The target is an SRPBCC family protein from Pseudomonadota: MTEVIASGIIDADPETVWAGLRDFSGPARWVRNIATSEIEGNQAGDQVSAIRRLVFDNGNELRERLIALSDHDRYFRYAVLPTEKLPISDYNGKVQVIPVVEGNRSLVHWCGNFSVSEAEQDEVCAWVRGIYQRDIEDMQAYFARS

The starting antibody Fv, with heavy (H:) and light (L:) chains each numbered sequentially, is: VH: EVQLVESGGGLIQPGGSLRLSCVVSGFTISKYGMSWIRQAPGKGLEWVSVIYVADKIYYADSVKGRFTISRDSSQNTLYLQMNSLRAEDTAVYYCARLDNTDAAWGQGTLVTVSS VL: DIQMTQSPSPLSASVGDRVTITCQASQDIHGYLNWYQQKPGKAPKLLIHDTFMRLAGVPSRFSGSGSGTDFTFTISSLQPEDIATYYCQQTYDPPYTFGGGTKVEIK

Every structure and outcome here reflects a computer model's view of the interface, not a laboratory measurement.

We begin with H:valine 53 to leucine and L:phenylalanine 52 to histidine, which the model says greatly weaken the interface. In the starting design, H:Val53 meets the target's Ala35 and Asp57, and L:Phe52 its Glu123 and Val124. The variant cannot be placed reliably, and we cannot blame either mutation alone. The starting design remains the incumbent.

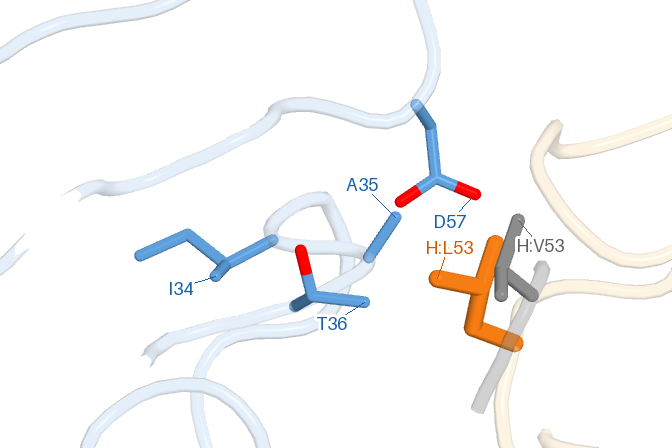
H:valine 53 to leucine is laid onto the earlier pose near target Ala35 and Asp57, with the old side chain gray, the new orange and the target blue. Dashes in these pictures mark polar contacts in a single prediction; the text follows the consensus of the predictions, so the two can differ.

The H:tyrosine 52 to lysine variant, built from the incumbent, is the weaker predicted binder. Lysine forms a salt bridge with target Asp57 but gives up the ring's contacts with target Arg32 and Asn33, while H:Val53 loses its backbone hydrogen bond to Asp57. The charge pair apparently does not repay those losses.

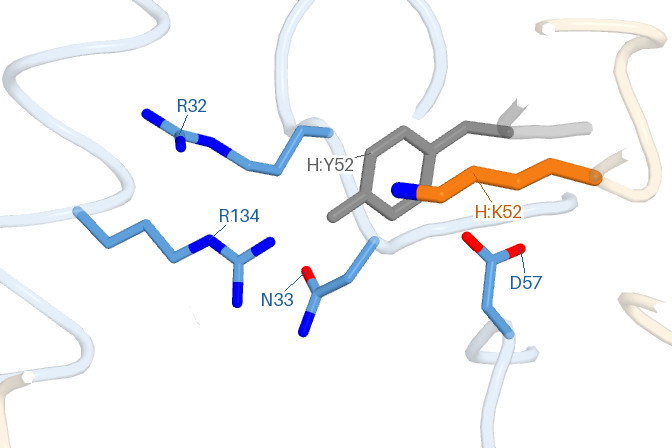
H:tyrosine 52 to lysine is shown with target Arg32, Asn33 and Asp57.

With L:methionine 53 to phenylalanine, the antibody is expected to bind more avidly. Methionine touches the target's Pro87 and Trp127, whereas phenylalanine keeps only Trp127, so perhaps a rigid aromatic ring suits that tryptophan better than a flexible chain does. Nearby contacts also rearrange, with L:Tyr92 reaching target Gln133. This variant becomes the incumbent.

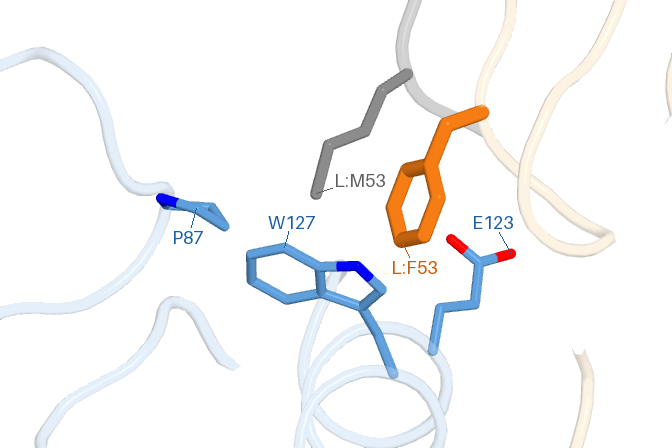
L:methionine 53 to phenylalanine is shown with target Pro87 and Trp127.

Should we change H:glycine 33 to serine, recognition is predicted to deteriorate sharply. This glycine, in the first heavy-chain binding loop, makes a backbone-to-backbone hydrogen bond with target Asp57. Serine yields no dependable structure, but such a close approach may leave little room for a side chain.

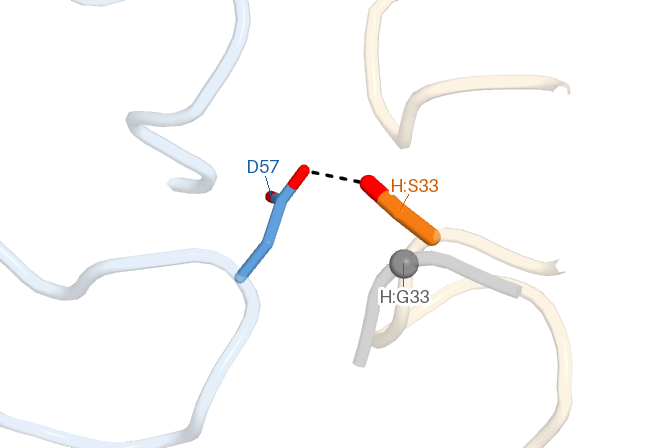
H:glycine 33 to serine appears beside target Asp57.

Applied together, L:phenylalanine 52 to arginine and L:tyrosine 92 to aspartate strongly disfavor predicted binding. In the incumbent, L:Phe52 rests against target Glu123, while L:Tyr92 lies along the target helix at Gln133, Arg134 and Glu137, hydrogen bonding to the last. Aspartate might repel that glutamate, but with two mutations and no trustworthy pose, this is conjecture.

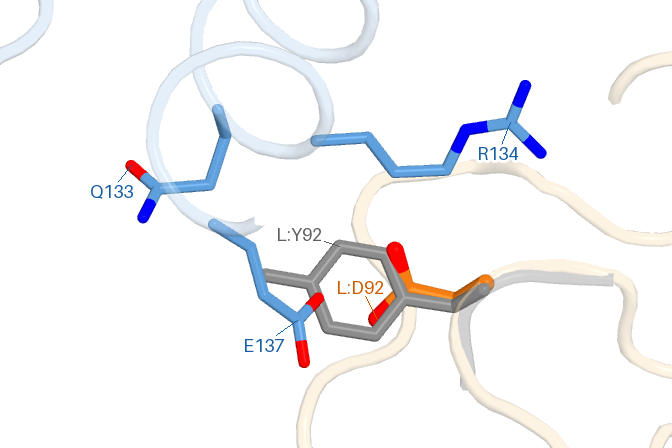
L:tyrosine 92 to aspartate is laid onto the earlier pose near target Gln133, Arg134 and Glu137.

The model says H:glycine 33 to threonine greatly weakens the interface. Threonine touches and hydrogen bonds to target Asp57, but the bond between the backbones disappears, and H:Tyr32 and H:Tyr52 lose contacts with the same loop. Together with serine, this suggests that the position needs glycine's small size or flexibility.

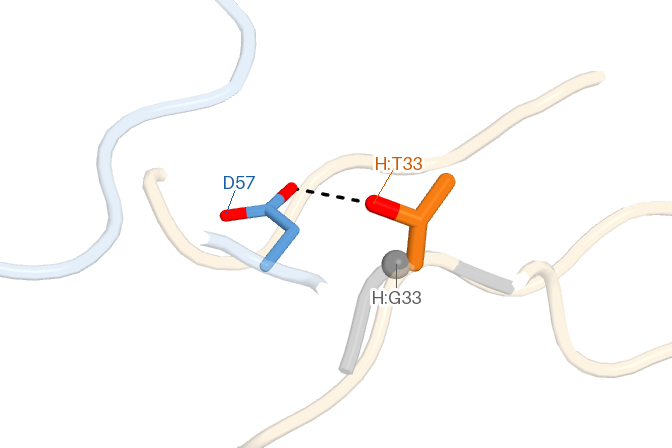
H:glycine 33 to threonine appears beside target Asp57.

The L:tyrosine 92 to lysine variant is the stronger predicted binder. The ring's packing along the helix gives way to a salt bridge with target Glu137, accompanied by backbone hydrogen bonds to target Arg32 and Arg134. L:His30 also gains hydrogen bonds to target Gln133 and Glu137. These polar gains seem to outweigh some lost heavy-chain packing around target Arg32, and we carry the lysine forward.

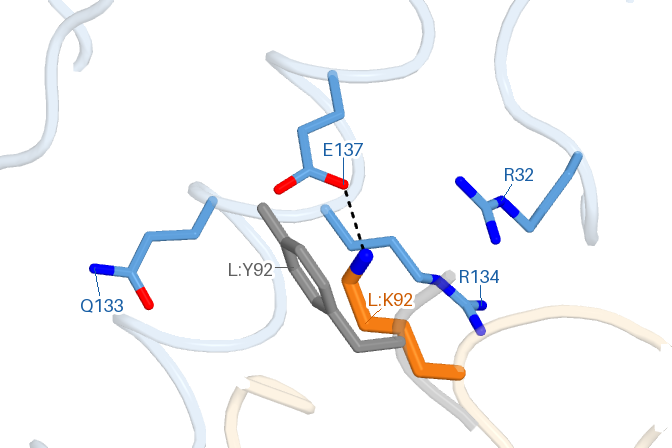
L:tyrosine 92 to lysine is shown with target Arg32, Arg134 and Glu137.

With H:tyrosine 32 to isoleucine and L:aspartate 50 to threonine, the antibody is expected to bind far less avidly. Isoleucine keeps the tyrosine's contact with target Asn58 but not Gly59, and H:Val53 loses a backbone hydrogen bond to target Asp57. Threonine, like aspartate, touches target Trp127. The visible losses are on the heavy chain, yet either mutation could be responsible.

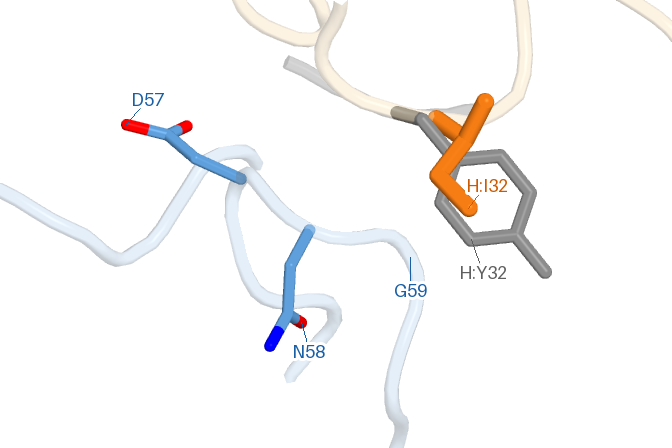
H:tyrosine 32 to isoleucine is shown with target Asp57, Asn58 and Gly59.

Should we change L:tyrosine 32 to serine, modelled recognition deteriorates. Serine still hydrogen bonds to target Arg134 but lacks the ring that lay against it. The antibody also shifts, exchanging contacts around target Asp57 and Asn58. The tyrosine may therefore help set the orientation of the whole Fv.

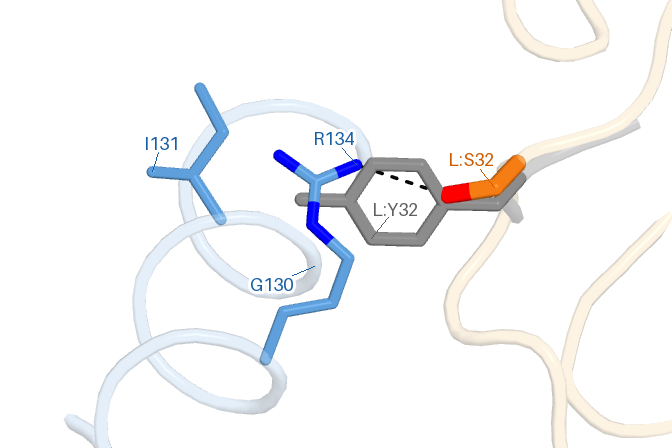
L:tyrosine 32 to serine is shown with target Gly130, Ile131 and Arg134.

Applied to the incumbent, L:phenylalanine 52 to tryptophan disfavors predicted binding. The larger ring retains the target's Glu123 and Ala126 and adds its Trp127, so the contacts do not explain the decline.

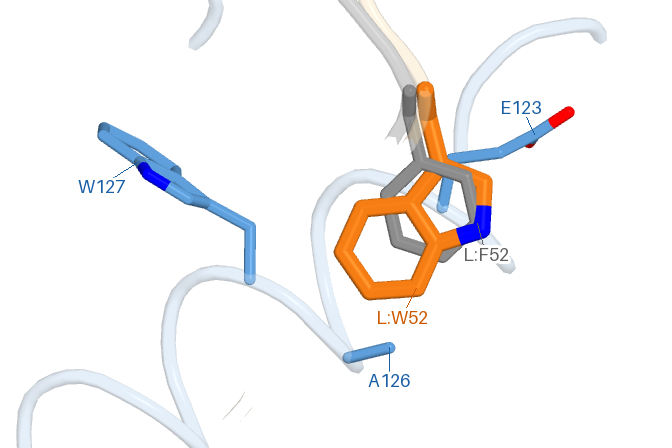
L:phenylalanine 52 to tryptophan is shown with target Glu123, Ala126 and Trp127.

The model says L:aspartate 50 to asparagine severely weakens the interface. Both residues sit against target Trp127, and no lost contact accounts for the result. Since their shapes are so similar, the negative charge or hydrogen-bonding pattern of aspartate probably matters.

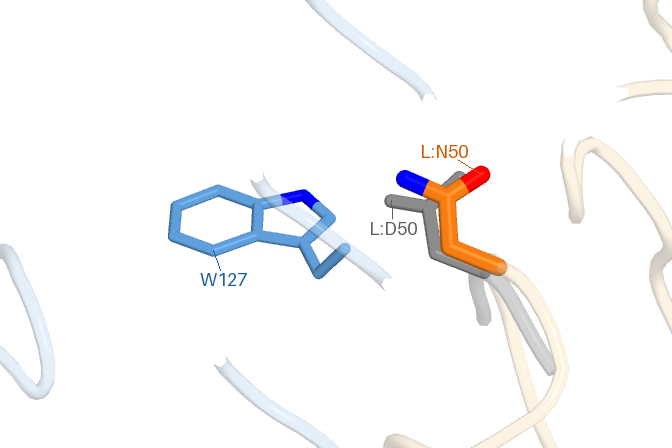
L:aspartate 50 to asparagine appears beside target Trp127.

The L:tyrosine 32 to tryptophan variant is a weaker predicted binder than the incumbent. Tryptophan covers the target's Gly130, Ile131 and Arg134, but its hydrogen bond goes to the Gly130 backbone instead of Arg134. Serine keeps the bond to that arginine and tryptophan keeps the packing, which suggests tyrosine is preferred because it supplies both.

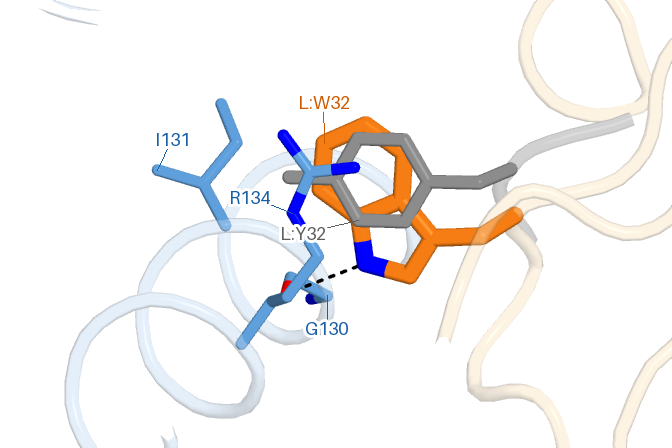
L:tyrosine 32 to tryptophan is shown with target Gly130, Ile131 and Arg134.

With H:threonine 101 to asparagine and L:histidine 30 to tyrosine, the antibody is expected to bind more avidly. H:Asn101 just grazes target Lys85, where threonine had no steady contact. L:Tyr30 keeps the histidine's packing along the helix and its hydrogen bond to target Glu137, loses the bond to Gln133, and now lies against Glu137 too. Tyrosine has the more visible role, but we cannot separate the two mutations, and both join the incumbent.

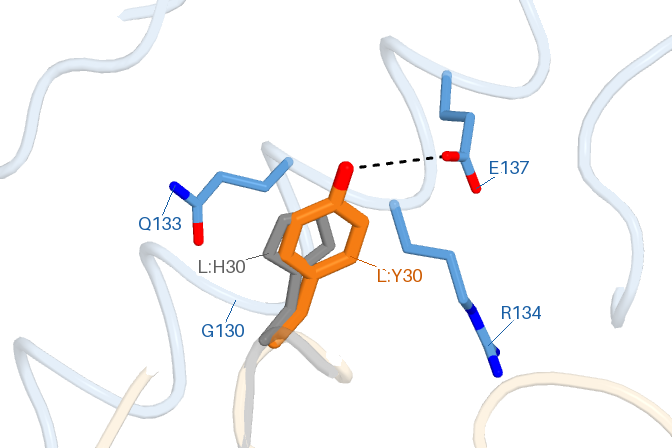
L:histidine 30 to tyrosine is shown with target Gly130, Gln133, Arg134 and Glu137.

Should we change H:valine 53 to proline, predicted recognition stays about the same. Proline has no amide hydrogen and loses the backbone hydrogen bond with target Asp57, but it still touches that residue and adds target Ala35, perhaps in compensation. The incumbent keeps its valine.

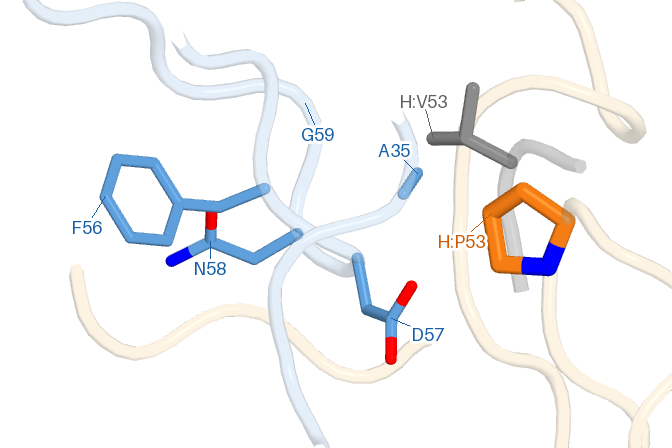
H:valine 53 to proline is shown with target Ala35 and Asp57.

The best design overall thus carries L:Tyr30, L:Phe53, L:Lys92 and H:Asn101, and is predicted to bind far better than the start: VH: EVQLVESGGGLIQPGGSLRLSCVVSGFTISKYGMSWIRQAPGKGLEWVSVIYVADKIYYADSVKGRFTISRDSSQNTLYLQMNSLRAEDTAVYYCARLDNNDAAWGQGTLVTVSS VL: DIQMTQSPSPLSASVGDRVTITCQASQDIYGYLNWYQQKPGKAPKLLIHDTFFRLAGVPSRFSGSGSGTDFTFTISSLQPEDIATYYCQQTKDPPYTFGGGTKVEIK

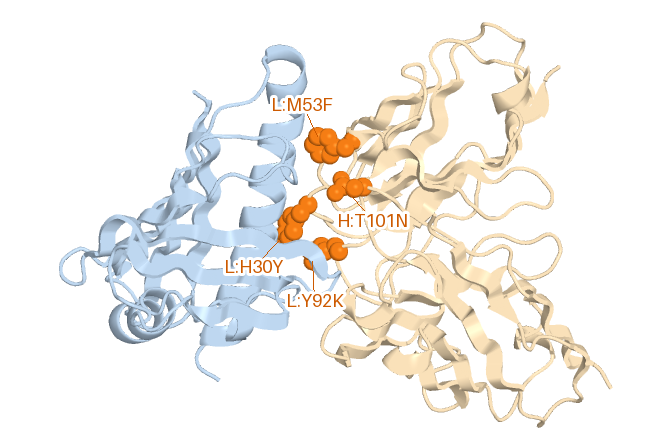
The final complex shows the target in pale blue and the binder in pale orange, with the mutated side chains as orange spheres.

So what does this target want? Along its helix, the predictions favor aromatic residues from the light chain: L:Phe52 by target Glu123 and Ala126, L:Phe53 on Trp127, and L:Tyr32 both covering and hydrogen bonding to Arg134. They also favor a positive L:Lys92 opposite target Glu137, and keeping L:Asp50 beside target Trp127. L:Tyr30 is supported only in combination with H:Asn101.

At the target's Asp57 loop, the predictions favor a close approach by the heavy chain, with H:Gly33, an aromatic H:Tyr52, and either H:Val53 or H:Pro53. They argue against adding a side chain to H:Gly33, trading H:Tyr52 for lysine, neutralizing L:Asp50, shrinking L:Tyr32, or enlarging L:Tyr32 or L:Phe52 to tryptophan, even though the larger ring touches more of the target.